Side chain swaps in a minibinder for Activator of HSP90 ATPase

The target is Activator of HSP90 ATPase from Bacteroidota, or possibly one domain of it: MQNEIKQTWSFPQPPQEVWEYLTKPDLLEQWLGKTDFQPTVGHKFRFVSPYCNDSYCEVLEVVPFTRLSFSWQKRSLKDDKPFNSKVVWTLVPKPNGTELQLVHNGFTALEDLDGHDKGWIACAKQLEELLNTVES

The starting 90-residue minibinder: MEKEEERRRKIEKLLELARKLAKKMGFDPRFIEKAVEELEEGPKDSKKILRQLKEYFGDLYWYAVKLKDKEAEEIAEEILKLIDELLEEE

In silico complex, binder last:
Amino acid sequence: MQNEIKQTWSFPQPPQEVWEYLTKPDLLEQWLGKTDFQPTVGHKFRFVSPYCNDSYCEVLEVVPFTRLSFSWQKRSLKDDKPFNSKVVWTLVPKPNGTELQLVHNGFTALEDLDGHDKGWIACAKQLEELLNTVES
Amino acid sequence: MEKEEERRRKIEKLLELARKLAKKMGFDPRFIEKAVEELEEGPKDSKKILRQLKEYFGDLYWYAVKLKDKEAEEIAEEILKLIDELLEEE
């Protein structure tokens, strides 16, 4: 079974600025969701959705300006049972900005994988719009 | 009684809108089609299926908002309303 999402997104800002949009709750809310995130290993937090169950998360790794990983628990569309997964955001500096590499693995149902893949695309496009508006 | 016929019509409308949304947003409709087929077979597990559909389309509504796709937002909102009506009847 395919169990992994991999996406790559590019932004004109340096990694330090993109990192703020990955780690500050006020900025995360603008593209991903309302959250009580803190960049501290072991910190448990949520992303709140108005129409479905929240995503329950725990910070696993913080390498400032480079990598953030956290667990992601949600209820499966297939059987309504909780499933555990892992999100890794990696920032790679580029001559003209920053590349965000997104990896989300641990899916056991195609429905959940497809939904989250489309969700990351929608959220990342909103982040892209936010960061391009700052540049334009 | 006409309640069973109205339920069937709501499920048919749900499927119609769900296919339209899936095409609009680029999702595979097969999960939805399978879920609707199980829903049409009777009330057994109906609430469970409807709650799963509500989560799925709740996510799609949220994604449509993020993409600023007003047509998709409206379709998803109508779907969520139908699901809520069906849940209330069960």

All structures and binding outcomes here were predicted by computer, and none was measured.

The first round made three swaps in the binder, Tyr61Pro, Tyr63Ser and Leu80Met, and computed binding went down. Tyr61 and Leu80 had rested against the target's Tyr51, while Tyr63 had hydrogen-bonded to the backbone of its Gly115 and covered Lys118, Gly119 and Ala122. The variant could not be placed reliably. Proline may have disrupted the binder's third helix, and serine offers little covering surface.

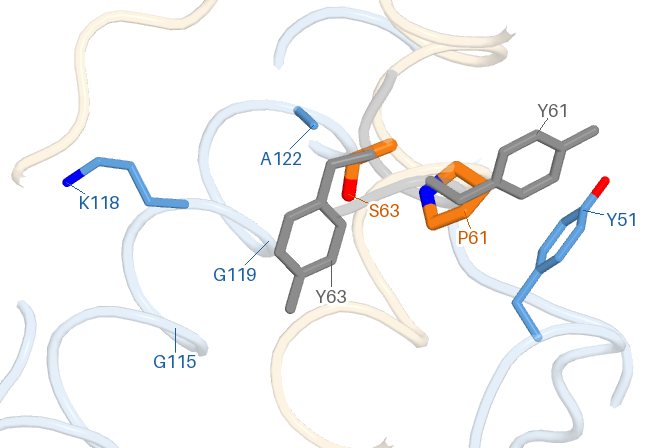
Tyr63Ser and Tyr61Pro near the target's Tyr51, Gly115, Lys118 and Ala122, with old side chains gray, new ones orange and target residues blue. The close-ups each come from a single predicted structure, whose polar contacts are dashed; the discussion ignores those that don't recur across predictions.

Phe31Val with Gly58Val was predicted to be deleterious. Phe31 had leaned on the target's Glu111, and Gly58 had grazed its Tyr51. No dependable binding mode emerged, perhaps because valine was too short at 31 or too bulky at 58.

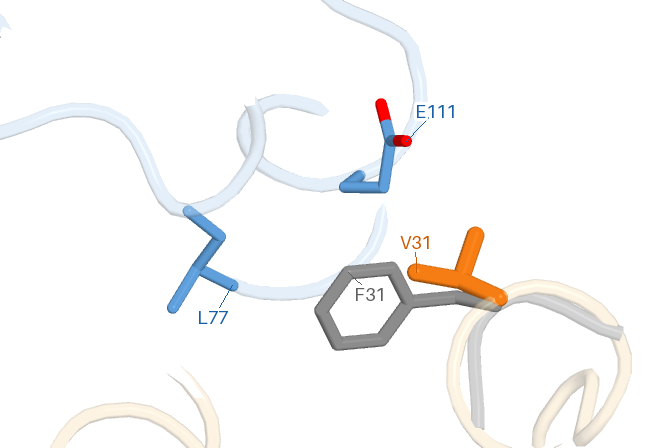
Phe31Val, overlaid on the earlier pose, with the target's Leu77 and Glu111.

Round three combined Asp59Met, Trp62Met and Leu67Tyr, and the modelled interaction got weaker. Asp59 had formed a salt bridge with the target's Lys74, Trp62 had touched its Leu32, and Leu67 had sat against its Ala122 and Lys125. Uncharged methionine cannot keep that bridge, but with the new pose uncertain, any of the three could have been responsible.

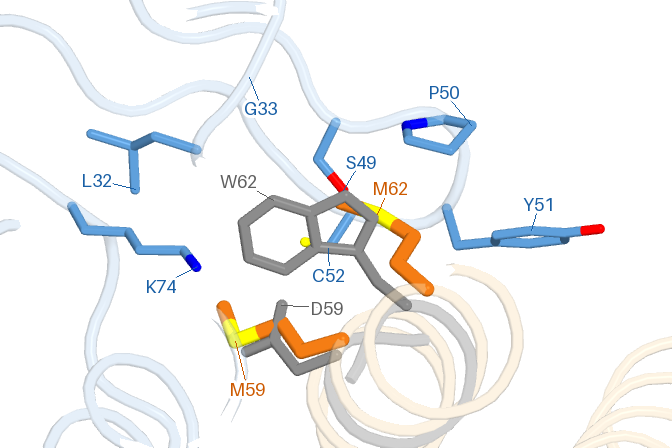
Trp62Met and Asp59Met, overlaid on the earlier pose, near the target's Leu32, Pro50, Tyr51 and Lys74.

Next came Phe27Leu and Lys54Arg, which were predicted to be neutral. Leucine lay against the target's Lys118 as phenylalanine had, suggesting that this contact needed no ring. Lys54 had only brushed the target's Tyr51, and arginine found no lasting partner. The starting design remained the baseline.

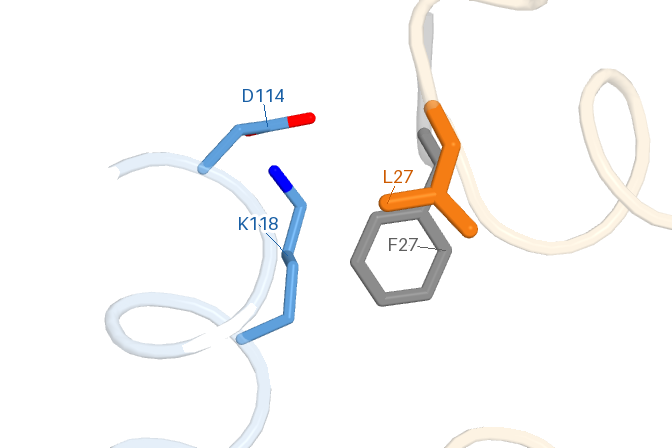
Phe27Leu beside the target's Asp114 and Lys118.

The pairing of Gln52Leu and Lys66Tyr was inferior by the score. Gln52 had hydrogen-bonded to the backbone of the target's Leu77, which a leucine side chain cannot do. Lys66 had stretched along the target's Ala122 and Gln126 and hydrogen-bonded to the latter, a job that may not suit a rigid ring. The variant's position was unresolved.

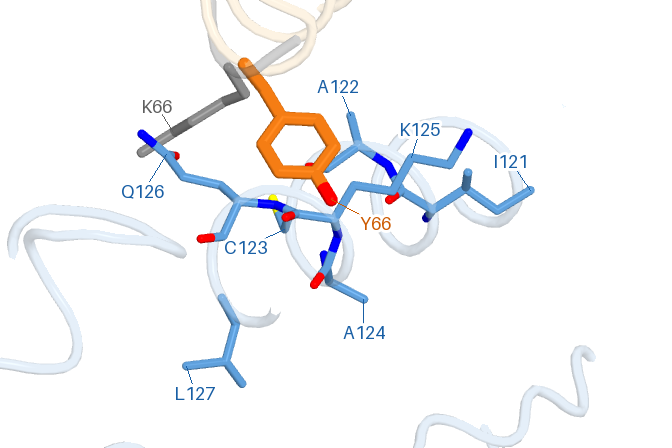
Lys66Tyr, overlaid on the earlier pose, near the target's Ala122, Cys123 and Gln126.

With Gln52Arg and Tyr56Phe in round six, computed binding went up. Arginine kept the hydrogen bond to the backbone of the target's Leu77 and added one to that of Lys78, plausibly thanks to its reach and multiple donors. Phe56 stayed against Leu77, which the binder's Phe31 now touched too, although Phe27 left the target's Lys118. Both swaps entered the baseline.

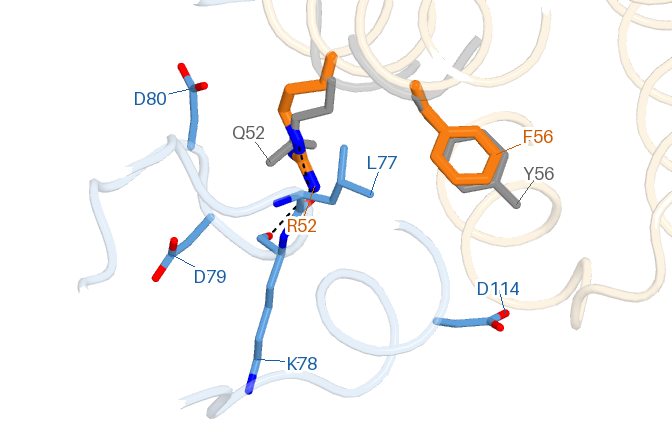
Gln52Arg and Tyr56Phe by the target's loop from Leu77 to Asp80.

Lys54Arg, Lys66Glu and Lys68Gln together made the modelled interaction much weaker, and no trustworthy complex emerged. In the baseline, Lys66 had hydrogen-bonded to the target's Gln126 and Trp31 backbone, and Lys68 had formed a salt bridge with its Glu129. Glutamate cannot donate those bonds, and glutamine lacks the charge. Since Lys54Arg had been tolerated earlier, these two were the likelier causes.

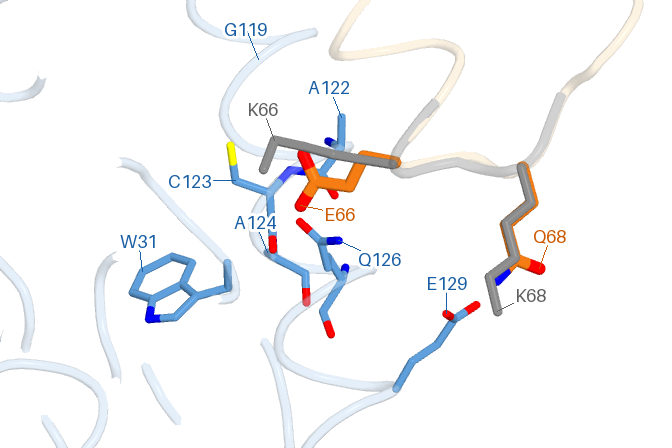
Lys66Glu and Lys68Gln, overlaid on the earlier pose, near the target's Trp31, Gln126 and Glu129.

Glu55Asn plus Tyr63Leu left computed binding about level. Asparagine removed a negative charge near the target's Asp80. Leu63 kept the contact with the target's Lys118 but not Gly119 or Ala122. Elsewhere the binder's Phe27 and Trp62 gained contacts while Arg52, Lys66 and Leu67 lost some, so the changes may have cancelled. Neither swap was kept.

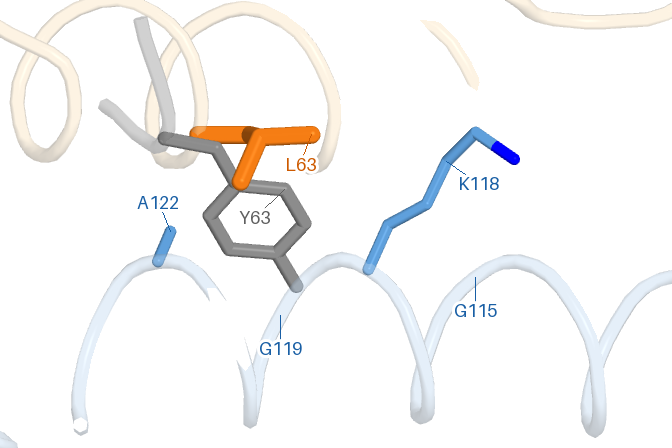
Tyr63Leu beside the target's Gly115, Lys118, Gly119 and Ala122.

Round nine, Tyr63Pro and Leu67Gln, was far inferior by the score and gave no reliable pose. Both original residues had lain on the target helix carrying Ala122. Proline probably distorted the binder's own helix, while glutamine put a polar group where leucine had made a nonpolar contact.

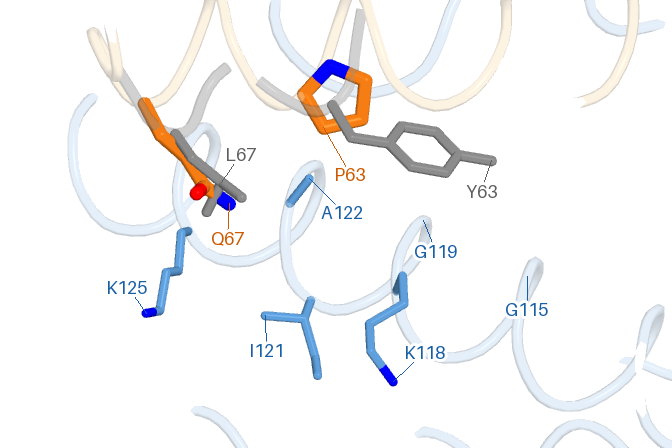
Tyr63Pro and Leu67Gln, overlaid on the earlier pose, along the target's Lys118, Ala122 and Lys125.

The trio of Phe31Met, Glu55Asp and Lys66Glu was predicted to be strongly deleterious. It removed the ring touching the target's Leu77 and Glu111, kept a negative charge near its Asp80, and reversed the charge at binder position 66. The variant had no clear placement. Lys66Glu had now figured in two large drops, though never alone.

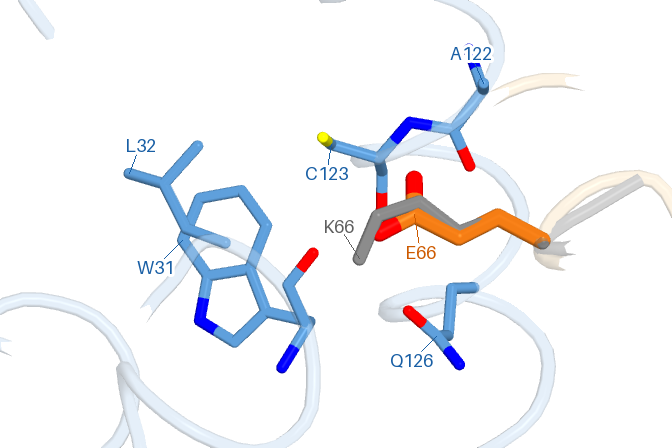
Lys66Glu, overlaid on the earlier pose, among the target's Trp31, Ala122, Cys123 and Gln126.

After Tyr61Glu and Trp62Phe, the modelled interaction was essentially unchanged. Glu61 hydrogen-bonded to the target's Tyr51, which Tyr61 had only skimmed. Trp62 had rested on the target's Pro50 and Tyr51, whereas phenylalanine just reached Pro50. The gain may have offset the loss, and the baseline stood.

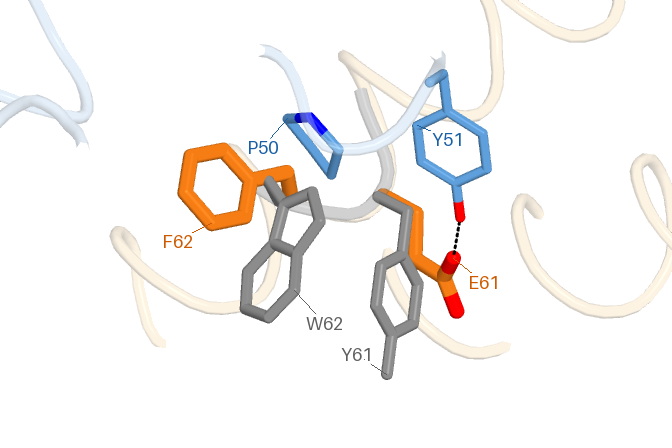
Trp62Phe and Tyr61Glu next to the target's Pro50 and Tyr51.

In round twelve, Met1Ser and Glu55Asn were predicted to be neutral. Position 1 had no stable contact before or after. Asn55 settled against the target's Asn53, while the binder's Phe27 gained contacts and Leu67 lost the target's Lys125. Removing the charge near the target's Asp80 again brought no evident benefit, and the swaps were dropped.

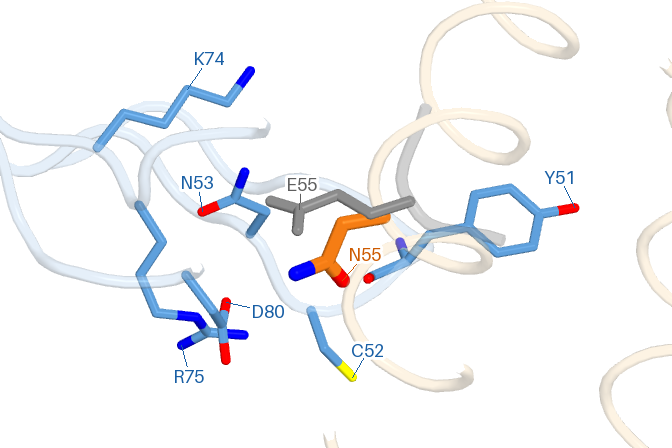
Glu55Asn near the target's Asn53, Arg75 and Asp80.

Computed binding fell sharply with Phe31Gln and Phe56Ala. Both rings had pressed on the target's Leu77, and Phe31 on its Glu111 as well. A polar amide and a methyl group probably left that leucine poorly covered, though the variant could not be positioned with any certainty.

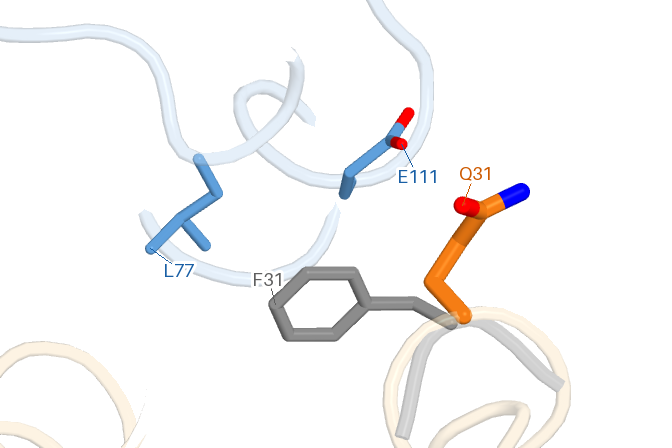
Phe31Gln, overlaid on the earlier pose, with the target's Leu77 and Glu111.

Met1Ser with Trp62Ile was superior by the score, and both swaps joined the baseline. Ser1 made no steady contact, so isoleucine was the likelier contributor. It touched the target's Pro50 and Tyr51 just as tryptophan had, so the contacts did not explain the gain. A compact, branched side chain may simply have fitted better.

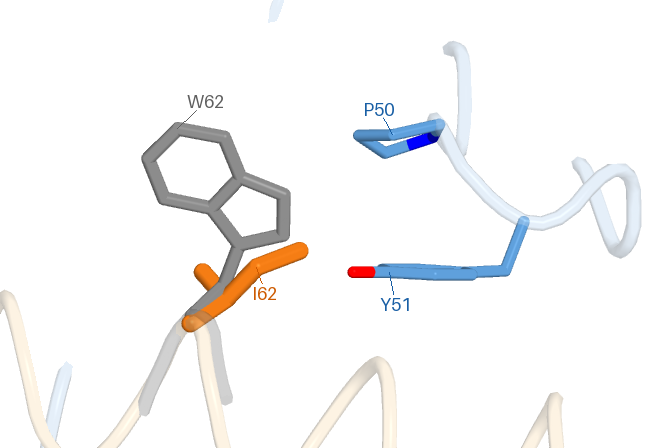
Trp62Ile against the target's Pro50 and Tyr51.

Round fifteen brought Glu55Ser, Phe56Tyr and Leu80Val, and the modelled interaction got stronger. In this baseline, Glu55 had touched the target's Asn53 and formed a salt bridge with its Arg75 while sitting close to its Asp80. Serine gave up both the bridge and the repulsion. The restored Tyr56 stayed on the target's Leu77, and Val80 met its Tyr51 more lightly than leucine had. No new contact accounted for the improvement, but all three were carried forward.

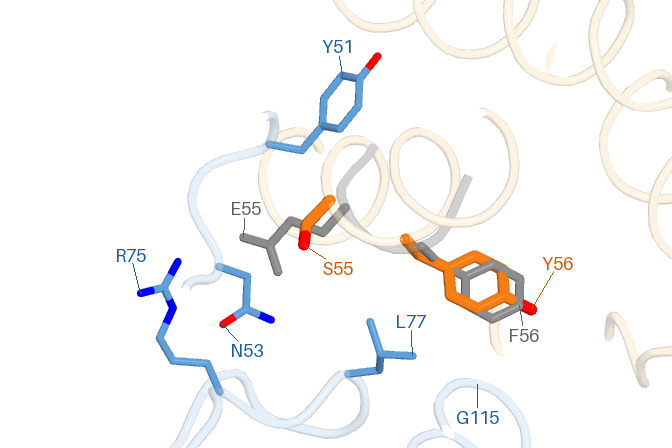
Glu55Ser and Phe56Tyr near the target's Asn53, Arg75 and Leu77.

Phe31Tyr and Tyr63Asn sent computed binding far down. Tyr31 still leaned on the target's Glu111, but Asn63 touched only its Ala122, leaving Lys118 and Gly119, and the binder's Lys66 lost its hydrogen bond to the target's Gln126. The small polar residue at 63 seemed the likelier cause, although the added hydroxyl at 31 could have contributed.

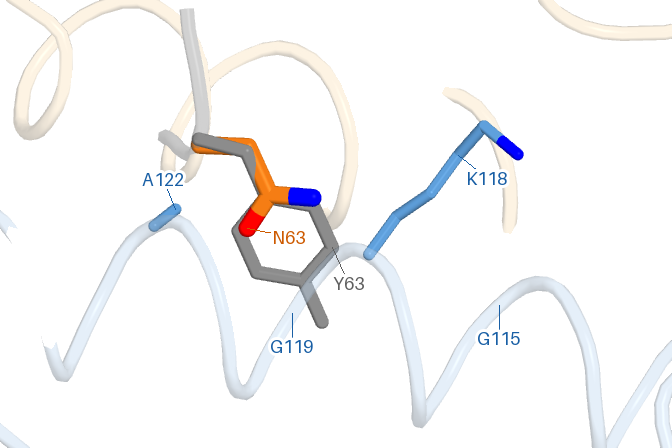
Tyr63Asn beside the target's Gly115, Lys118, Gly119 and Ala122.

The best design overall came from round fifteen and carried Met1Ser, Gln52Arg, Glu55Ser, Trp62Ile and Leu80Val. It was far superior to the start by the score, with a confidently predicted interface: SEKEEERRRKIEKLLELARKLAKKMGFDPRFIEKAVEELEEGPKDSKKILRRLKSYFGDLYIYAVKLKDKEAEEIAEEIVKLIDELLEEE

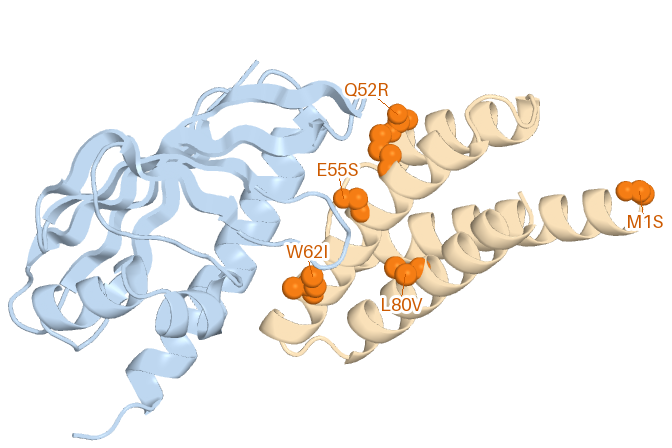
The final complex, with the target pale blue, the binder pale orange and side chains that differ from the start as orange spheres.

Against this target, the predictions favor a binder whose third helix carries most of the interface. The target helix from Lys118 to Glu129 took a sizeable hydrophobic residue at binder position 63 (tyrosine, with leucine tolerated), leucine at 67, and lysines at 66 and 68 to meet Gln126 and Glu129. Phenylalanine or leucine at 27 could also cover Lys118.

Elsewhere, the predictions favor Asp59 opposite the target's Lys74, isoleucine at 62 on its Pro50 and Tyr51, and phenylalanine at 31 by its Glu111. Around the target's Leu77 they favor an aromatic ring at 56 and arginine at 52, though in the final model that arginine lay against Leu77 without its earlier hydrogen bonds. Serine sufficed at 55.

The changes to avoid appear to be proline in the third helix, small polar residues at 63, glutamate at 66 and any replacement of Phe31 tried here. Every round combined swaps, so each of these preferences remains an inference.